# Mutating a minibinder against a TonB C-terminal domain-containing protein

Target, a TonB C-terminal domain-containing protein from Enterobacteriaceae: MKKTLPLVCAVLISNVAFAIENKEEISPVRISCPFPYYPAYAMANKISGIVTYFATVNEKGEVTSVATTGTEIFFRETRSAIRKCKFEPGRPGIARGTIRFRPSQP

Starting binder: LSDKELAVMQKIVIPMLREAESQEGGRQSPRSQTLMAILIMLAKEQSRVDEEEDAANGPAAPEKRAKANQ

Predicted starting complex, target first:
């Protein structure tokens, strides 16, 4: 319904790009991710933690960049693993998730 | 920017983004969209820093590490 009001402005501004990738975020569909490596220092000291990540996924389903927050000692390994994830092509956007790092338990 | 400076910036921006997303408008609010754009820029800079460090140190130089459990 909102598209019927000033049609000329809406059409000119919201061409193909807006109709496909409007303000709403498209959730990338994950195909596979490798497990991150456990940092040696953290494993030796039995440090556990959680990392929240935001991964930028391009049109080919490739991760182009990763942001992280949480337990800093795990950031590099999280970024290393997440940038190797594969997502379904054609659904670019921001993939979000968490990784829990726990030392091996008998 | 150094790896630590980028980590601090992400540590600041991500909670702000989550707070903005919890407010009226959710992820579509102008504040949420602005914070997400900032976060994406930080992520891109972090990727460049990682690539530079990998090139300088070699991807396998730090030695093997055990794979993380979930």
């Amino acid at each position: 319904m909102k598209k019927t009001l000033p049609l000329v402005c809406a059409v000119l501004i919201s061409n193909v790009a807006f109709a496909i990738e409007n303000k709403e975020e498209i959730s990338p569909v994950r195909i596979s991710c490798p497990f991150p490596y456990y940092p040696a220092y953290a494993m030796a000291n039995k440090i556990s933690g959680i990392v929240t990540y935001f991964a930028t996924v391009n049109e080919k389903g490739e991760v182009t960049s990763v942001a992280t927050t949480g337990t800093e000692i795990f950031f590099r390994e999280t970024r290393s693993a997440i940038r190797k994830c594969k997502f379904e092509p054609g659904r670019p956007g921001i993939a979000r998730g968490t990784i829990r790092f726990r030392p091996s338990q008998p | 920017l150094s790896d630590k400076e980028l980590a601090v910036m992400q540590k600041i921006v991500i909670p702000m983004l989550r707070e903005a997303e919890s407010q009226e408008g959710g992820r579509q609010s102008p504040r949420s969209q602005t914070l997400m754009a900032i976060l994406i820029m930080l992520a891109k800079e972090q990727s460049r820093v990682d690539e530079e460090e990998d090139a300088a140190n070699g991807p396998a130089a730090p030695e093997k590490r055990a794979k993380a459990n979930q």

All structures and binding outcomes were computed predictions, not measurements.

1. For the binder carrying E21R and A66T, predicted association was strongly disfavored relative to the starting sequence, which remained the working design. E21 had formed a salt bridge with target R96, and A66 a backbone hydrogen bond with target Y38. The variant could not be placed reliably. Repulsion between R21 and target R96 was a plausible cause, although neither mutation was tested alone.

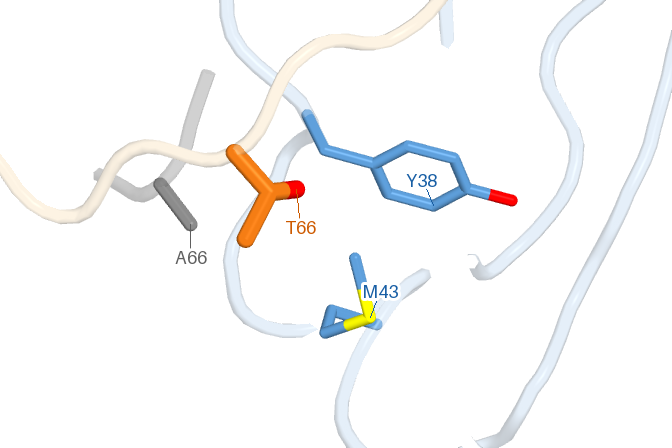
A66T with target Y38 and M43, showing the old side chain in gray, the new one in orange and target residues in blue. Throughout, dashed lines are the polar contacts of just the one model drawn; some don't hold up in repeat predictions, and the text doesn't count them.

2. The A7Y and K44N form was predicted to perform worse than the working design. In helix 1, Y7 reached target E72 as well as target F75, which alanine had already touched. In helix 2, N44 turned a marginal contact with target S65 into a hydrogen bond. However, the binder shifted and lost packing against target Y38, S65 and A67, which may have outweighed the local gains.

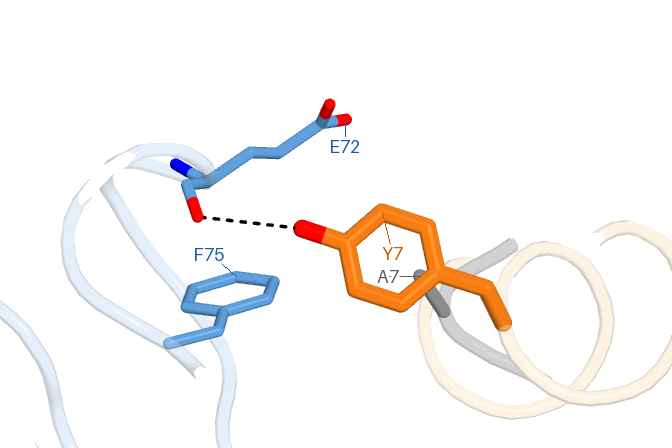
A7Y with target E72 and F75.

3. With the working design as the baseline, P62A raised predicted affinity and was carried forward. Neither residue at this helix 3 position made a lasting target contact. The binder shifted: S47 and E51 engaged target R83 in place of D54, R65 approached the like-charged target R76, and contacts with target Y38 were lost. Removing proline's backbone constraint may have permitted the rearrangement.

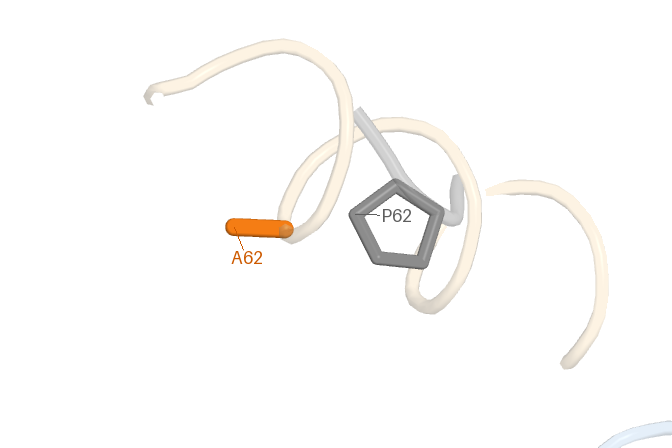
P62A, with the old binder overlaid on the new pose and no target residue near enough to draw.

4. The E21D and E51Q variant was predicted to associate far less readily than the working design, and no dependable binding arrangement emerged. E21 and E51 had formed salt bridges with target R96 and R83, respectively. Aspartate shortened the first side chain and glutamine neutralized the second, so both pairings may have suffered.

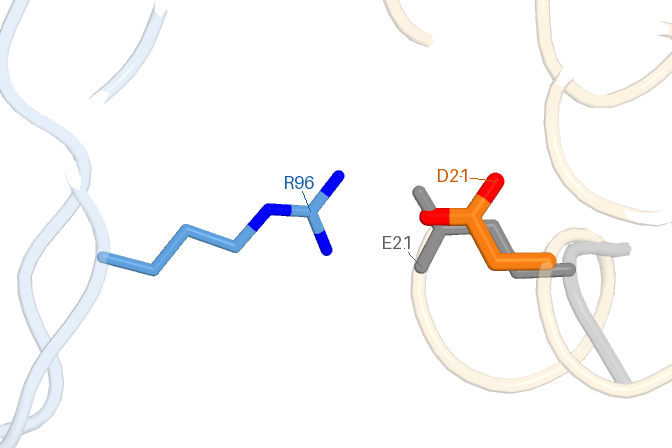
E21D overlaid on the earlier pose, with target R96.

5. With L39N and A43M, modelled association was strongly disfavored relative to the working design. In helix 2, L39 had rested against target F54 and A67, and A43 against the target strand at S65, V66 and A67. The variant's placement was uncertain. Polar asparagine on a hydrophobic patch, bulky methionine in a tight space, or both could have been responsible.

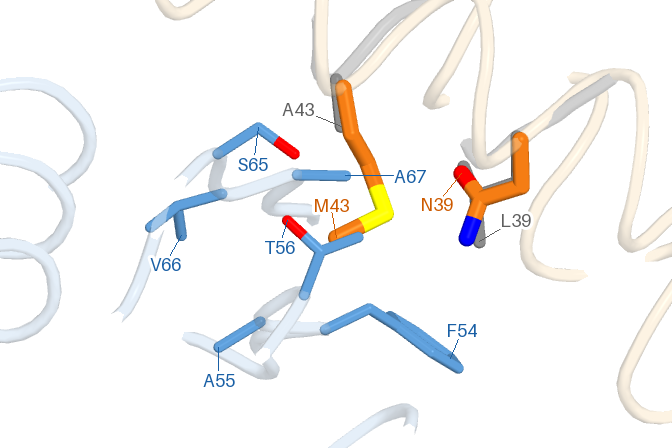
L39N and A43M overlaid on the earlier pose, with target F54, A55, T56, S65, V66 and A67.

6. The D50E and D54H form was predicted to perform far worse than the working design. D50 had formed salt bridges with target R76 and R79, and D54 with target R76. No convincing complex was obtained. Lengthening one acid and removing the other may have spoiled the match between binder helix 2 and this arginine-rich target helix.

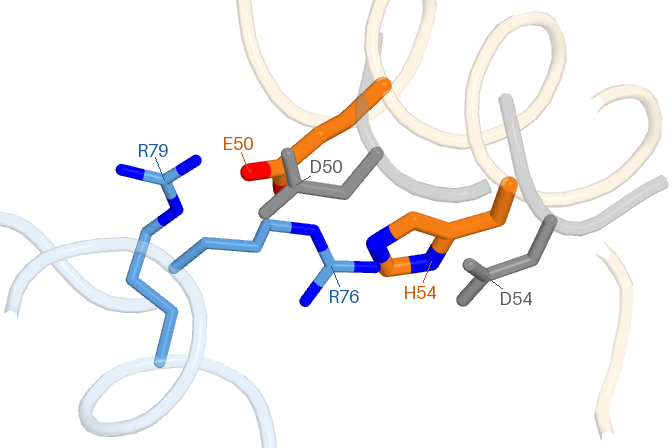
D50E and D54H overlaid on the earlier pose, with target R76 and R79.

7. Relative to the working design, D3Y and I14R sharply lowered predicted affinity. Y3 lost the salt bridge to target R79. I14 had packed against target F54 and T69, whereas R14 lay against target T69 and F75 and hydrogen-bonded to the backbone of target T68. The binder shifted, and Q10 lost its contacts with target A67 and T68. The new interactions apparently could not replace a charge pair and a hydrophobic contact.

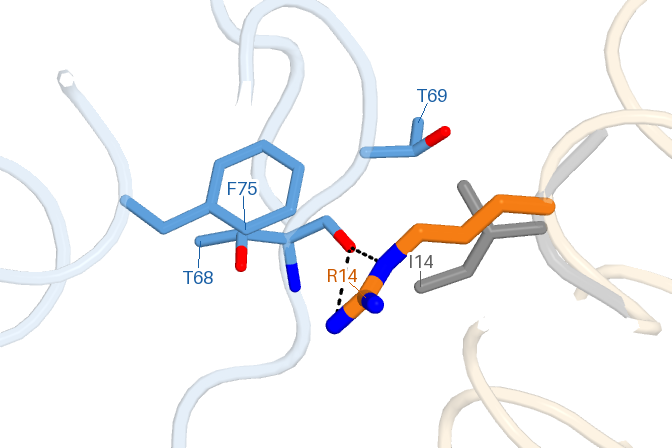
I14R with target T68, T69 and F75, the old binder overlaid on the new pose.

8. The I40V and E52A variant was predicted to associate more readily than the working design, and both mutations were kept. I40 had packed against target T56 and I94, while the smaller valine only grazed these and target S65. Position 52 had no persistent target contact before or after. The contacts did not explain the gain, though relief of crowding or alanine's preference for helices might have contributed.

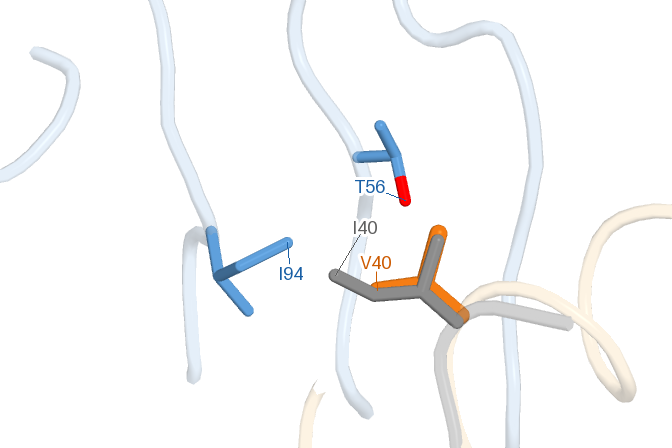
I40V with target T56 and I94.

9. For the binder carrying N57L, predicted association was on par with the working design, and the mutation was not kept. Neither side chain at this helix 2 position engaged the target steadily. Contacts appeared elsewhere, including a hydrogen bond from R65 to target S80, but brought no evident benefit.

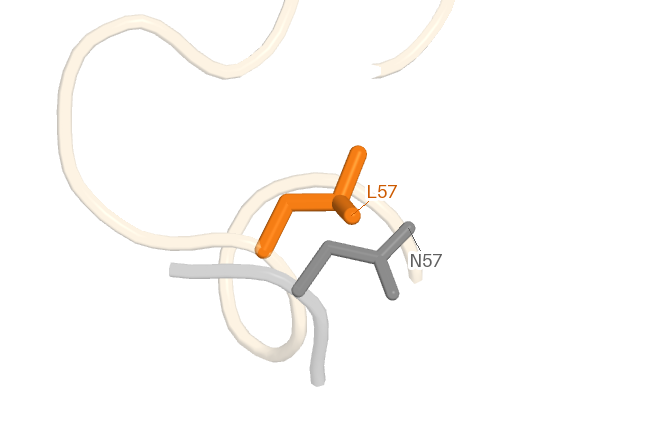
N57L, with no target residue near enough to draw.

10. The R18F and N57L form was predicted to perform about as well as the working design, which stayed unchanged. R18 in helix 1 had only brushed target T52, whereas F18 packed against target F54. L57 again had no lasting target contact. An added aromatic contact therefore did not guarantee an improvement.

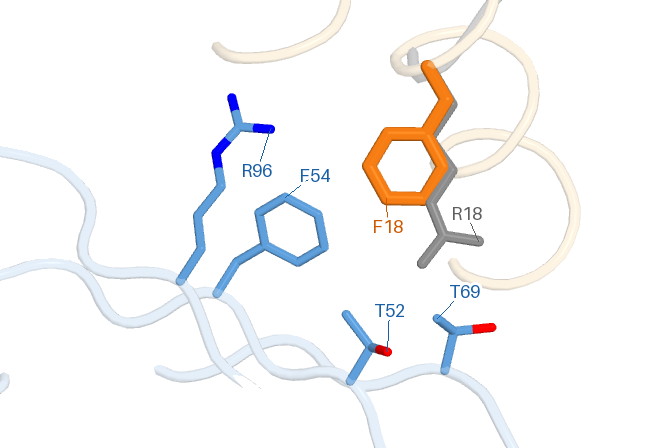
R18F with target T52, F54, T69 and R96.

11. Compared with the working design, D3F greatly lowered predicted affinity. The salt bridge to target R79 gave way to a glancing contact, and farther along helix 1, L17 lost its packing against target F54. This single mutation suggested that the negative charge at position 3 helped anchor the helix, consistent with the tyrosine result in trial 7.

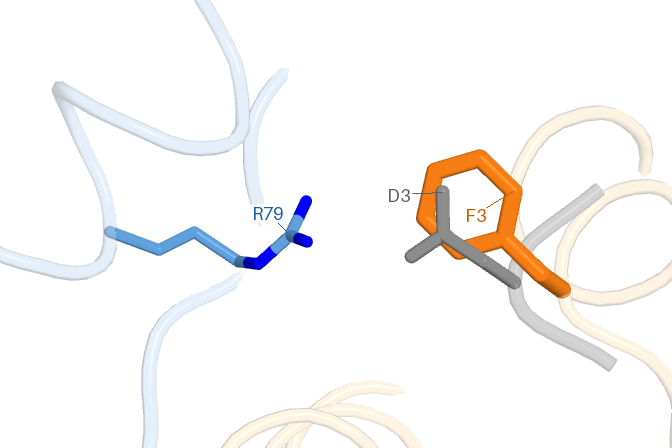
D3F with target R79.

12. The P15A and Q33R variant was predicted to associate more readily than the working design and replaced it. Position 15 had no steady target contact in either form, and R33 gained only a faint one with target I20. Elsewhere, K4 formed a salt bridge with target E72. Removing proline may have regularized helix 1, but the trial did not separate the two mutations.

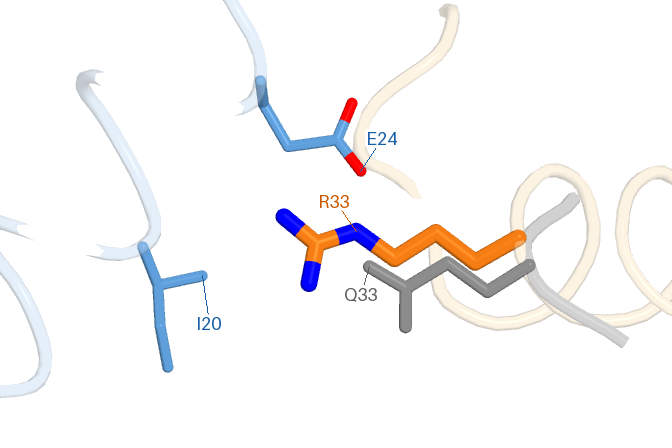
Q33R with target I20 and E24.

13. With Q28H and D50W, computed association was heavily disfavored relative to the working design. Q28, in a loop, had held no stable target contact at this stage, whereas D50 had paired with target R76 and R79. The variant found no reliable placement. Putting a large, neutral ring in place of that acid seemed the likelier cause.

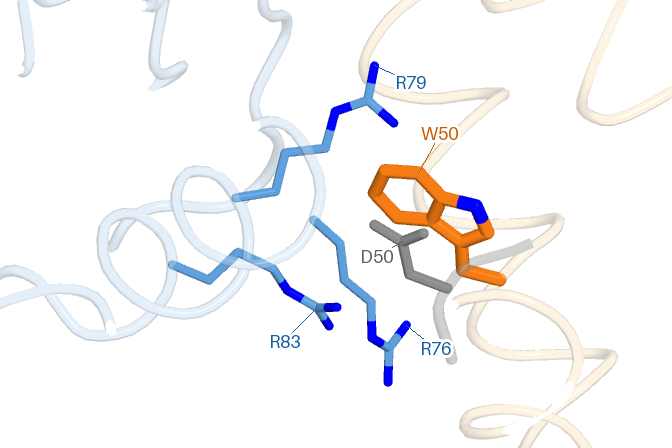
D50W with target R76, R79 and R83.

14. The form carrying E21D alone was predicted to perform worse than the working design. D21 retained the salt bridge with target R96, while R18 gained a hydrogen bond to target T52 and K4 lost its pairing with target E72. Charge alone was apparently insufficient: glutamate's extra methylene may have let helix 1 satisfy both salt bridges at once.

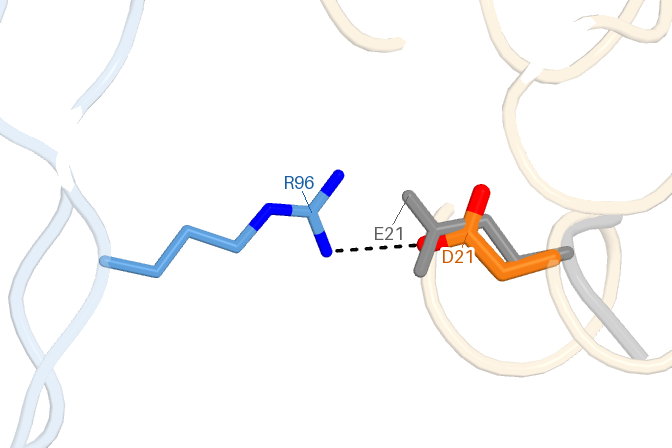
E21D with target R96.

15. With the working design as the baseline, A43Q and R65F steeply lowered predicted affinity. Q43 kept alanine's packing partners and added hydrogen bonds to target T56, S65 and the F54 backbone. F65 gave up arginine's packing against target R76, along with the like-charge pairing, and the bridge from K4 to target E72 disappeared. Burying a larger, polar residue at position 43 may have cost more than its hydrogen bonds returned, although R65F could also have contributed.

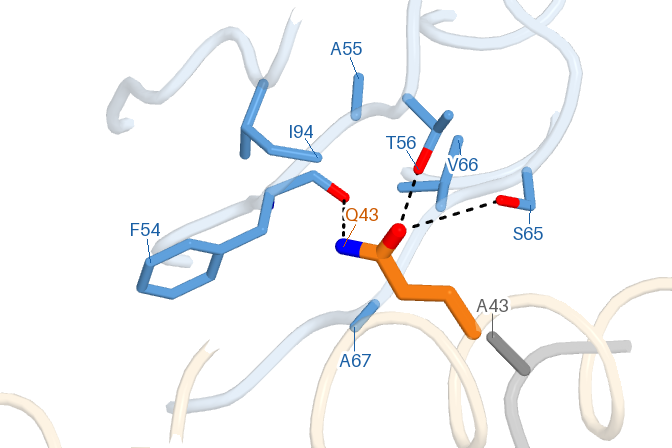
A43Q with target F54, A55, T56, S65, V66, A67 and I94.

16. The R33Q and K44A variant was predicted to associate about as readily as the working design and was not adopted. Restoring Q33 removed the faint contact with target I20, while A44, like lysine, only skimmed target S65. Neither long side chain seemed essential. This hinted that P15A mattered more in trial 12, though the accompanying K44A left that uncertain.

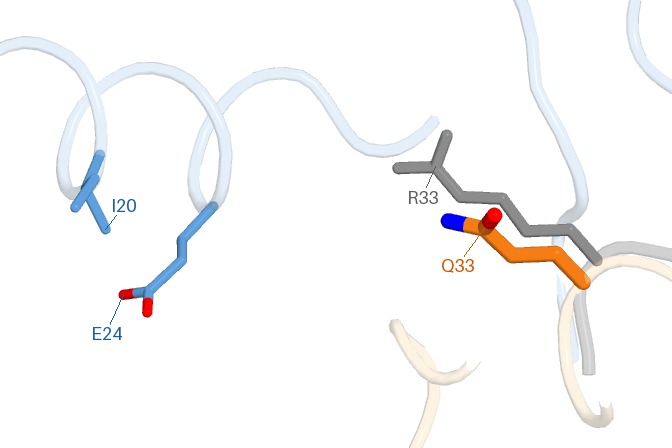
R33Q with target I20 and E24.

17. Relative to the working design, L17K greatly lowered predicted affinity. Leucine had packed against target F54, whereas lysine lost that contact and brought a positive charge near target R96. Lost hydrophobic packing and added repulsion probably acted together, despite a new hydrogen bond from R18 to target T52.

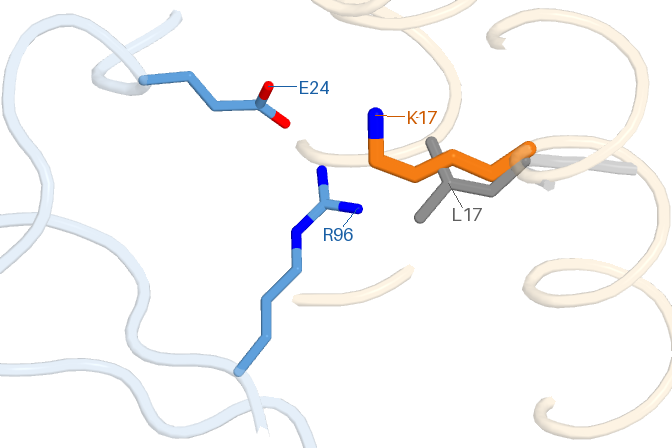
L17K with target E24 and R96, the old binder overlaid on the new pose.

The best design came from trial 12. It carried P15A, Q33R, I40V, E52A and P62A, had a confidently modelled interface, and was predicted to bind far better than the starting binder.

Final binder: LSDKELAVMQKIVIAMLREAESQEGGRQSPRSRTLMAILVMLAKEQSRVDEAEDAANGPAAAEKRAKANQ

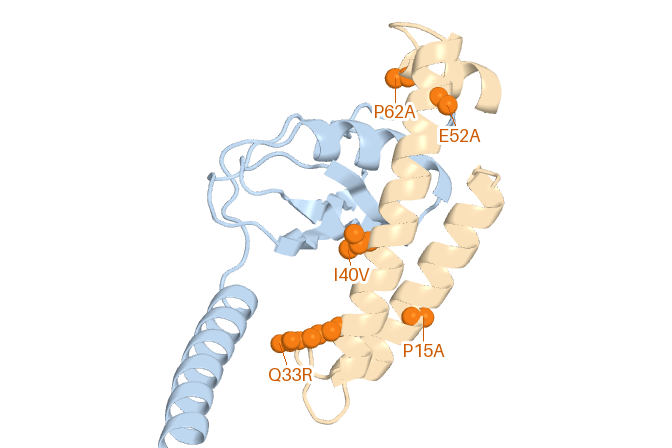
The final complex, with the target in pale blue, the binder in pale orange and side chains that differ from the start as orange spheres.

Overall, the predictions favored acidic binder residues opposite the target's arginines: D3 at target R79, E21 at target R96, and D50, E51, E53 and D54 along the target helix bearing R76, R79 and R83. Length mattered too, with glutamate preferred over aspartate at position 21. They also favored hydrophobic residues over the target's strands, with binder I14, L17, M36 and L39 around target F54, and a small A43 against target S65 to A67. The evidence was most direct for D3, L17 and E21, each of which was mutated alone.

The changes to avoid, by these predictions, were aromatic replacements for the interface acids, new positive charges near target R96, polar replacements in the hydrophobic patch and added bulk at binder position 43. The favored variants preserved those central side chains while replacing helical prolines or modestly altering other positions, and extra contacts alone were a poor guide to improvement.